The starting design is a 69-residue minibinder that lays one of its strands alongside a strand of its target, an ABC-type transport auxiliary lipoprotein component domain-containing protein from Rhodospirillales. All structures and binding effects here are model predictions, so experiments might show something different.

The target sequence is: MKVPPMKRRALLLALPMTAGLAGCGSLLPDRPYVETLRFPFTALRSGPPAGSGRRILLVRLMRAAPGMETRGLRSIRPDGTEDVDFYAEWTAPPAELAEESLRRWLSASGLFGAVVAQGTRARADFTLECELTTLVADLGRHEARAGLSAVLMRDVNGESRLVRQLAVTGRAPLPTPAEGQSLPAATLAAGMNAAFGAALGALENGLAPFVR

The starting binder is: QRAPNQVFVPMPDGTVIILPFADGVVPTPEQRREIREAAARGDADRLRELGRALGQDPAMIEAAIRMLQ

In silico complex, binder last:
């Protein structure tokens, strides 16, 4: 389009309006060009096994509570509203990562002779059904929280009996950011990973009396 | 018993709190015990001493104290 012989002031005003109306122009992207950060679950059990159990545990597919299905890092703002990050996410759906981490943790715990996943042909002595209920950075409380609910069943001769129902929470501190600033995504992910490791430890402690 | 740079603090309500430290910082068994004991009695001054001795970020020390109260 030909620029009319107008005052330079009018031309400058027209350029912002034209760019805004284009919406898809090269100078006005619909969203910022920013790399998406992807964070793994890193919680690992260290230390000696808590026992020498010989029984087999089946861990069923872990469910995600409503709102926990997406990969985006989840925060609670100080005003109580939730935020899901566009540019920072987990490497897979969080319940899938949590399930794998839970199996590795319980395998290392010594509470069982084997911990198997859904779909194996191994006959299990116990079945564990879990739900990832919470995985958030609570910015108003300056903490990360992770929650798991679990149902432990004993399987004998094709009959399942409820042994224990429990809900566990892990918490980890988050620093207070400088005034007017937000915490880096890596800090939030590290806090939530720590909180999740704490929840796994609490789960192990809650299961131990019932599986020895 | 956790990652070497973490201290595991069980709470009376069954909640577990993990206090993370920088990579490469490994609290000794004595330091872990002292942190747990200070947390159990709400001893904020002792927690500050222990956190400083381990090179912890002051903001993280205060966050941990706030969370344990």
């Amino acid at each position: 389009m030909k620029v009319p012989p107008m005052k330079r002031r009018a031309l400058l005003l027209a350029l912002p309006m034209t760019a805004g109306l284009a919406g898809c122009g090269s100078l006005l992207p619909d969203r910022p060009y920013v790399e998406t950060l992807r964070f793994p679950f890193t919680a690992l059990r260290s230390g000696p096994p808590a026992g020498s159990g010989r029984r087999i545990l089946l861990v069923r597919l872990m469910r995600a509570a409503p709102g926990m299905e997406t990969r985006g890092l989840r925060s609670i703002r100080p005003d109580g509203t939730e935020d899901v990050d566009f540019y920072a996410e987990w490497t897979a759906p969080p319940a899938e990562l949590a399930e794998e981490s839970l199996r590795r943790w319980l395998s290392a715990s010594g509470l069982f002779g084997a911990v198997v996943a859904q779909g194996t042909r191994a006959r299990a002595d116990f079945t564990l059904e879990c739900e990832l209920t919470t995985l958030v950075a609570d910015l108003g409380r300056h903490e990360a929280r992770a929650g798991l609910s679990a149902v432990l069943m004993r399987d004998v001769n094709g009959e399942s009996r409820l042994v224990r129902q429990l809900a566990v929470t892990g918490r980890a501190p988050l620093p207070t950011p400088a005034e007017g600033q937000s915490l880096p995504a890596a800090t939030l992910a590290a806090g939530m990973n720590a909180a999740f490791g704490a929840a796994l430890g609490a789960l192990e402690n809650g299961l131990a009396p019932f599986v020895r | 018993q956790r990652a070497p740079n973490q201290v595991f603090v069980p709470m009376p309500d069954g909640t577990v709190i993990i206090l993370p430290f920088a990579d490469g910082v490994v609290p000794t068994p004595e330091q872990r015990r002292e942190i747990r004991e200070a947390a159990a009695r709400g001893d904020a001054d002792r927690l500050r001493e222990l956190g400083r001795a381990l090179g912890q970020d002051p903001a993280m020390i205060e966050a941990a104290i706030r969370m344990l109260q």

In the binder's second strand, V16 and I18 make backbone hydrogen bonds along target T169 and R171, while their side chains rest on an alanine-rich target helix. Binder L19 and P20 meet target P173, as do M60 and M67 from the binder's third helix. The binder's N-terminal loop lies by target S46.

What do R to E at position 2 and F to W at position 8 do to complex formation? It is predicted to be disfavoured, so the start remains the incumbent, or best design so far. Binder R2 had a backbone hydrogen bond to target S46, and F8, in the first strand, grazed target G201. The mutant cannot be placed reliably, leaving the cause unclear.

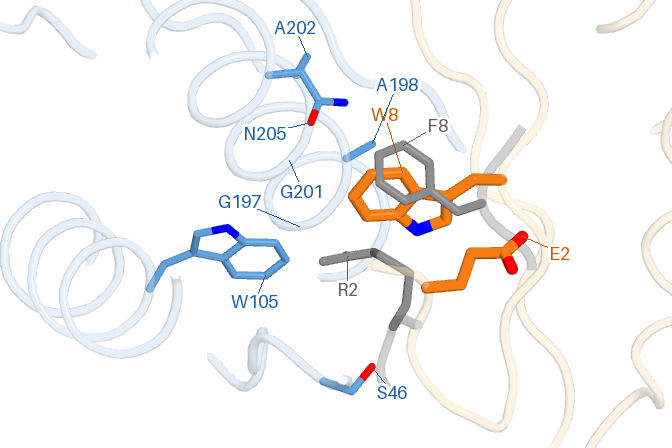
R to E at position 2 and F to W at position 8, with old side chains gray, new ones orange and target residues, including S46, W105 and G201, blue. The close-ups each come from a single predicted structure, whose polar contacts are dashed; the text follows the consensus of the predictions, so the two can differ.

How does M to F at position 67 fare against the incumbent? It is predicted to fare worse and is dropped. The methionine lay across target E143, R171, A172 and P173. There is no dependable structure for the mutant, but a rigid ring may fit this surface less well than a flexible chain.

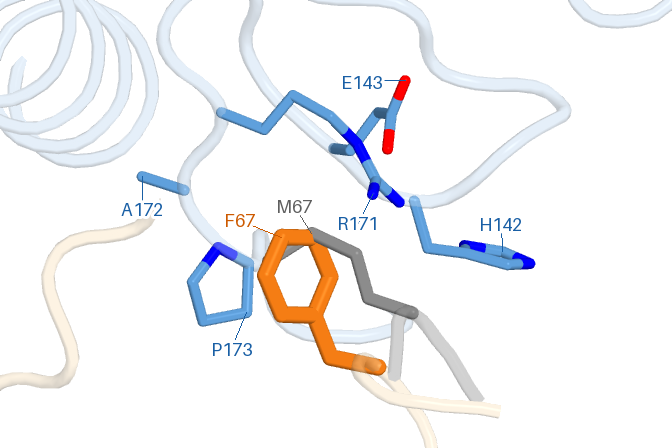
M to F at position 67, beside target E143, R171 and P173.

Where does a mutant with Q to N at position 1 and R to L at position 2 rank? Its predicted binding is about level with the incumbent, which stays. Binder N1 trades backbone bonds with target S46 and G47 for a hydrogen bond to R45. Binder L2 keeps the bond to target S46 and adds contact with W105, without evident net benefit.

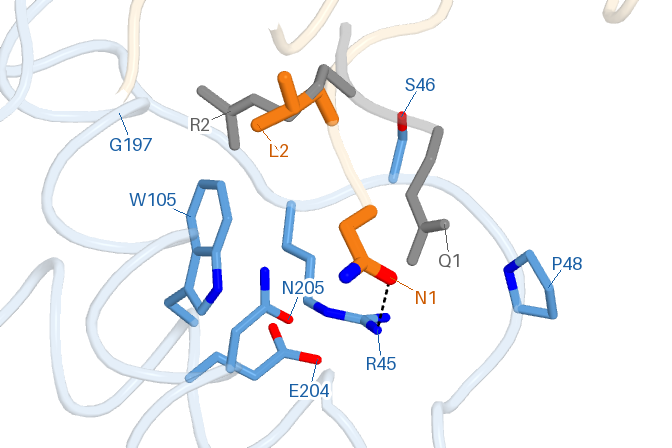
Q to N at position 1 and R to L at position 2, near target R45, S46 and W105.

How does T to D at position 15 affect complex formation? It is predicted to be favoured, and the change is kept. In the second strand, threonine rested against target T169 and R171. Aspartate stays against T169 and hydrogen-bonds to its backbone, which may secure this end of the paired strands.

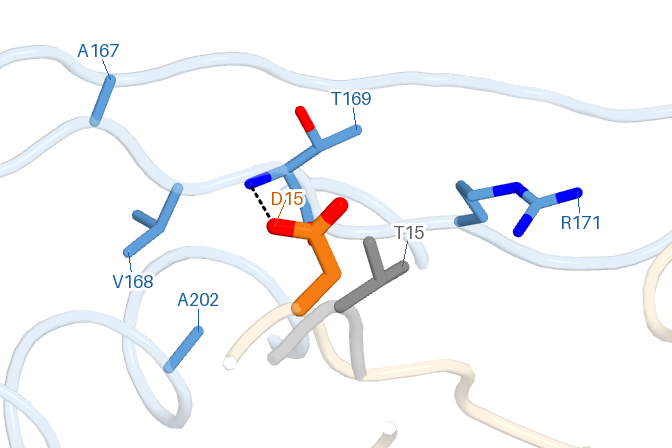
T to D at position 15, beside target T169 and R171.

How does I to V at position 18 compare? It is predicted to fare far better and becomes the incumbent. Valine keeps the backbone bond with target R171 and the contacts with A194 and A198, while exchanging G197 for A172. Being one carbon smaller, it probably fits more comfortably between the target's strand and helix.

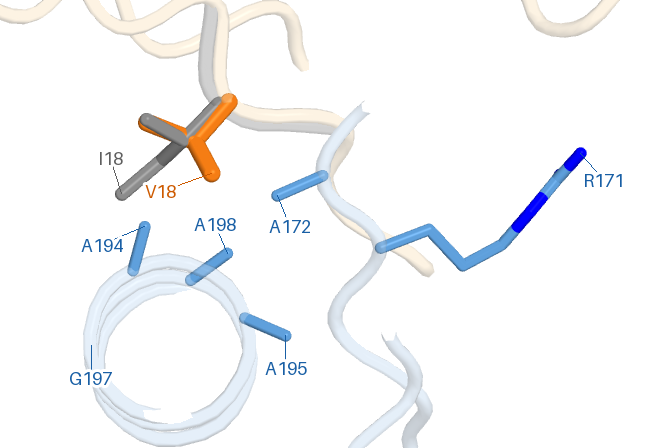
I to V at position 18, among target R171, A172, A194 and A198.

Where do I to L at position 17 and L to E at position 19 place the design? It falls far below the incumbent in predicted binding, and neither is kept. Binder I17 lay against target R171, and L19 against target P173. Putting a charge against proline could be costly, but with paired changes and no trustworthy placement, that is a guess.

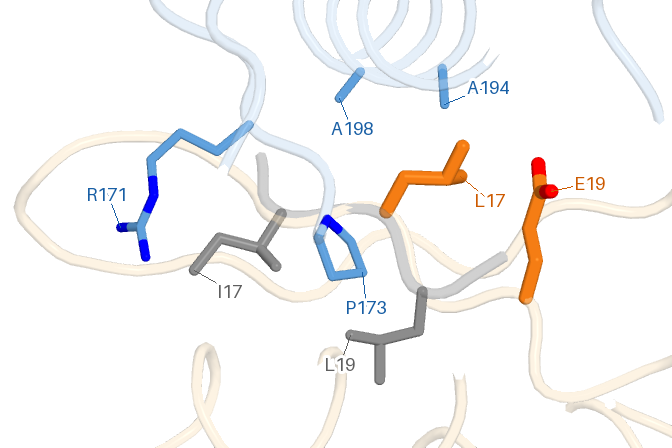
I to L at position 17 and L to E at position 19, near target R171 and P173.

What happens to complex formation with F to M at position 8 and M to E at position 67? It is predicted to be strongly disfavoured, so the incumbent stands. Binder M8 touches target W105, G197 and A198, just as F8 now does. Binder E67 forms a salt bridge with target R171, but loses A172 and sits near the negative E143. Repulsion is a plausible cause, though position 8 may contribute.

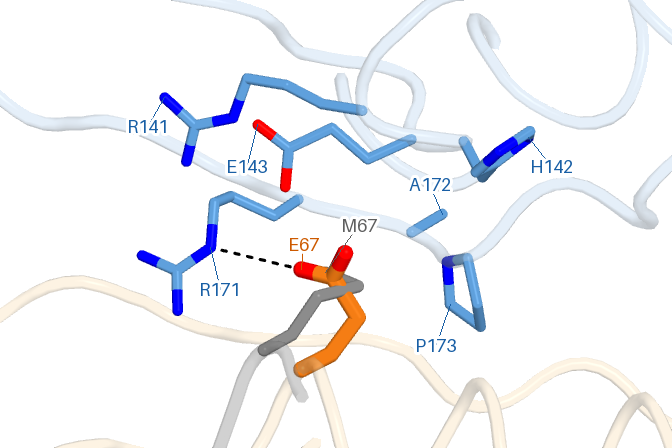
M to E at position 67, beside target E143, R171 and P173.

How does M to A at position 67 fare? It is predicted to do far worse and is discarded. Alanine only brushes target R171 and P173 and no longer reaches E143 or A172. This suggests that methionine's length matters for covering the patch.

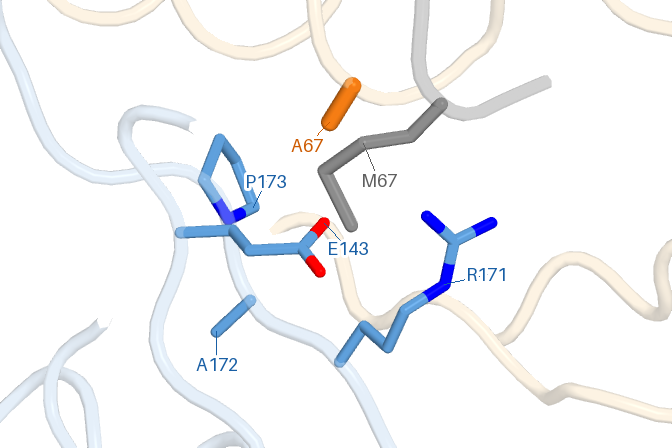
M to A at position 67, facing target E143, R171, A172 and P173.

How should Q to W at position 1 be ranked? Modelled binding puts it below the incumbent, which stays. Tryptophan lies against target R45, W105 and G201, but glutamine's backbone bond with S46 is gone. The added surface apparently does not make up for that polar anchor.

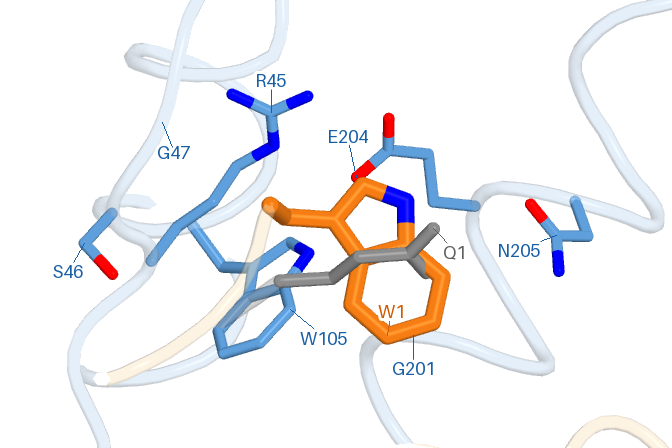
Q to W at position 1, near target R45, S46, W105 and G201.

What does R to E at position 2, on its own, do to complex formation? It is predicted to be favoured, and the change carries forward. Glutamate gives up the backbone bond to target S46 and hardly touches it, but binder Q1 gains hydrogen bonds to target E204 and N205. The benefit may therefore come from a repositioned terminus. This also casts suspicion on W8 in the earlier pairing, although the background has since changed.

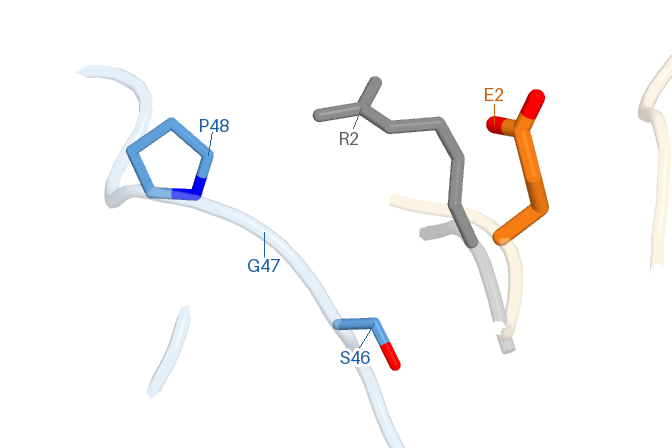
R to E at position 2, beside target S46, G47 and P48.

How does a mutant with A to L at position 3 and M to S at position 60 fare? It is predicted to fare worse and is set aside. Binder A3 skimmed target S46, whereas L3 reaches target L44. Binder S60, however, loses methionine's hold on target P173 and P175, and binder Q1 loses its bond to target E204. Either loss might outweigh the gain.

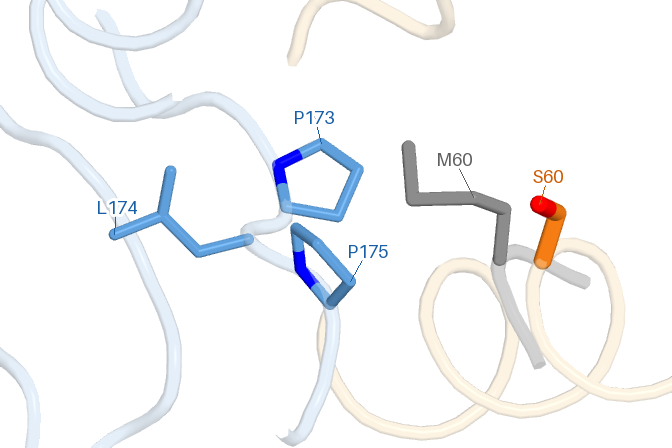
M to S at position 60, by target P173, L174 and P175.

Where does V to Y at position 18 rank? Its predicted binding is far below the incumbent's, so valine stays. Tyrosine preserves the backbone bond with target R171 and contact with A172 and A194, but loses A198. Together with the isoleucine result, this points to a space best suited to a small side chain.

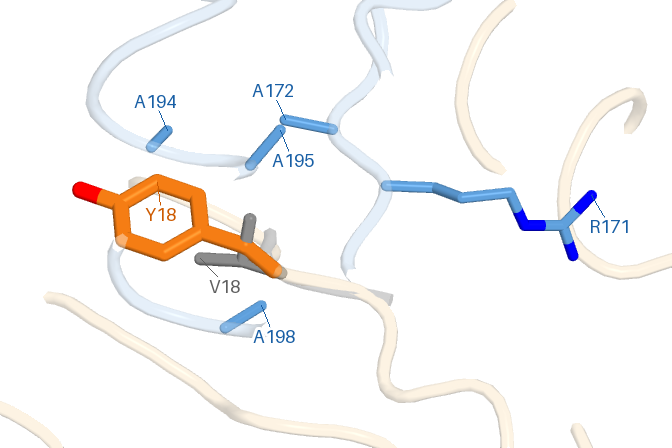
V to Y at position 18, among target A172, A194 and A198.

What is the effect of Q to L at position 6 on complex formation? It is predicted to be strongly disfavoured, and glutamine is retained. This first-strand residue only grazed target A194, and leucine makes no lasting contact. Binder Q1 loses its bond to target E204, and binder V16 its contact with target A202, but the contacts do not readily explain so large a drop.

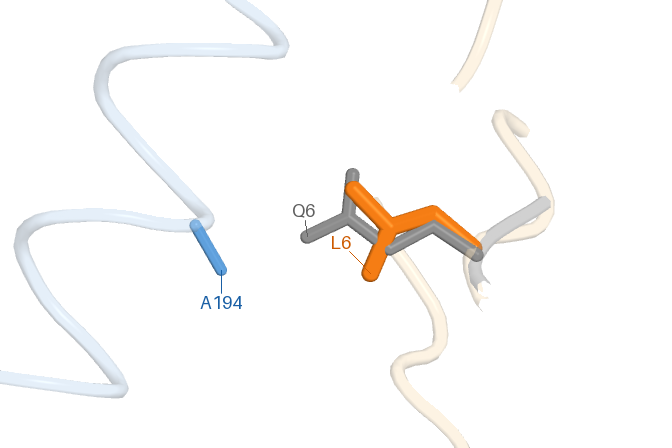
Q to L at position 6, near target A194.

How do D to P at position 23 and A to S at position 59 fare together? They are predicted to fare better, and both join the incumbent. Neither original residue had a stable target contact. Binder S59, in the third helix, now rests on target P175 and T176 and hydrogen-bonds to the T176 backbone. Binder P23 stays off the target but might stiffen its own loop, so the credit cannot be assigned.

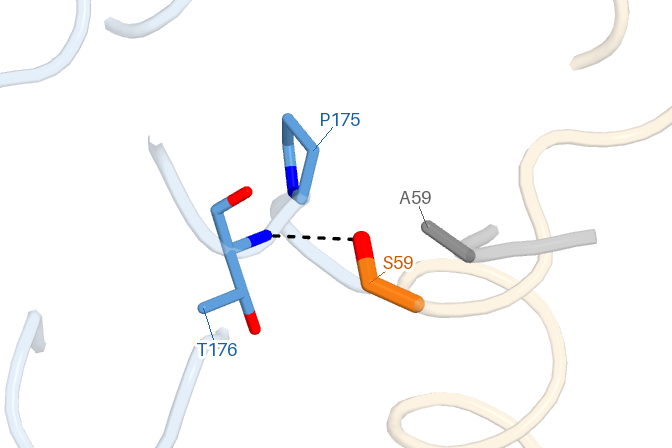
A to S at position 59, beside target P175 and T176.

How should F to Y at position 8 with A to F at position 64 be ranked? Predicted binding is roughly level with the incumbent, and neither is adopted. Binder Y8 keeps phenylalanine's contacts and adds hydrogen bonds to the backbone of target G197 and A198. Binder F64 touches target P173 as alanine did, while binder L19 loses that contact. Gains and losses may cancel.

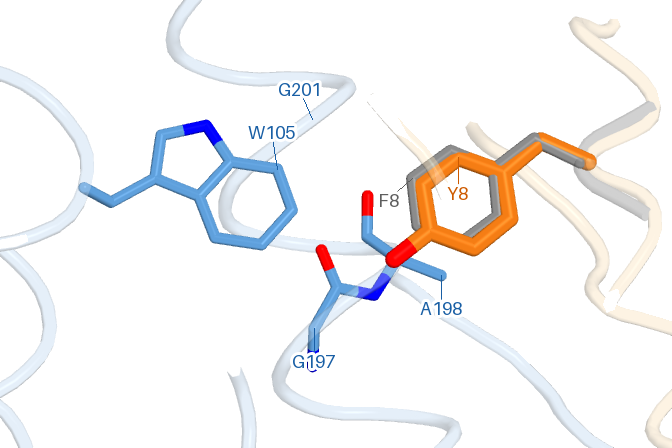
F to Y at position 8, against target W105, G197 and A198.

What does A to T at position 64 do to complex formation? It is predicted to leave it about unchanged, and alanine stays. This third-helix position goes from resting on target P173 to only brushing it, and binder L19 and M60 lose contact with target P173 and L174 respectively. The position seems fairly tolerant.

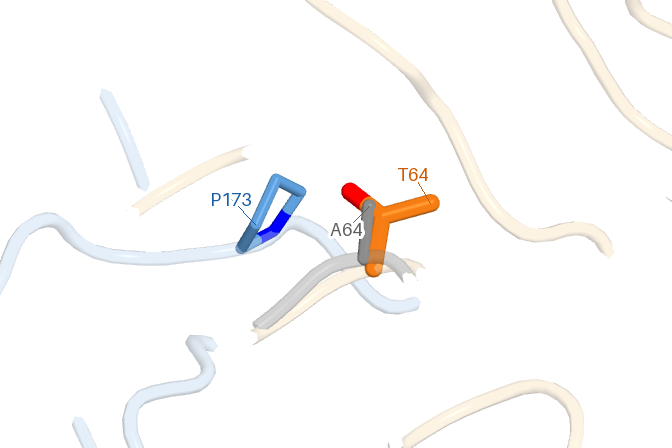
A to T at position 64, beside target P173.

The best design overall combines R to E at position 2, T to D at 15, I to V at 18, D to P at 23 and A to S at 59. Its predicted binding is far better than the start's, and its interface is modelled with confidence.

Its sequence is: QEAPNQVFVPMPDGDVIVLPFAPGVVPTPEQRREIREAAARGDADRLRELGRALGQDPSMIEAAIRMLQ

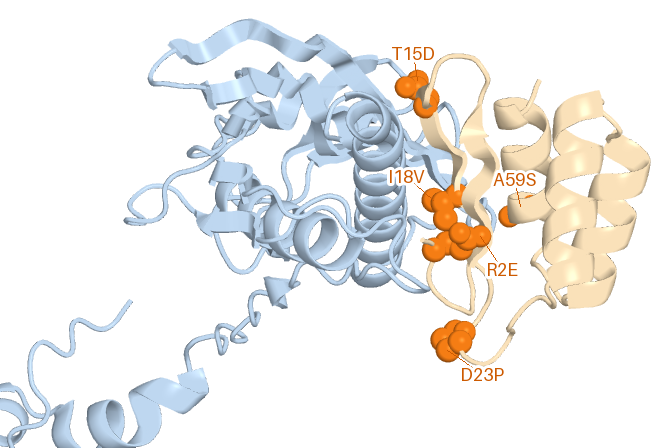
The whole final complex, with the target pale blue, the binder pale orange and side chains that differ from the start as orange spheres.

For this target, the predictions favour a binder strand that pairs with target T169 and R171 through the backbone of positions 16 and 18. They prefer a compact valine at 18 over isoleucine or tyrosine, and an aspartate at 15 that can reach the target backbone. Around target P173 they favour nonpolar cover from binder L19, P20, M60 and especially the long, flexible M67, where both a ring and a short side chain lose ground. Binder F8 against the target helix, Q1 followed by E2, and S59 together with P23 complete the preferred arrangement. Leucine at 6 and tryptophan at 1 are best avoided. So, more tentatively because they appear only in paired changes, are glutamate at 19 or 67, tryptophan at 8 and serine at 60.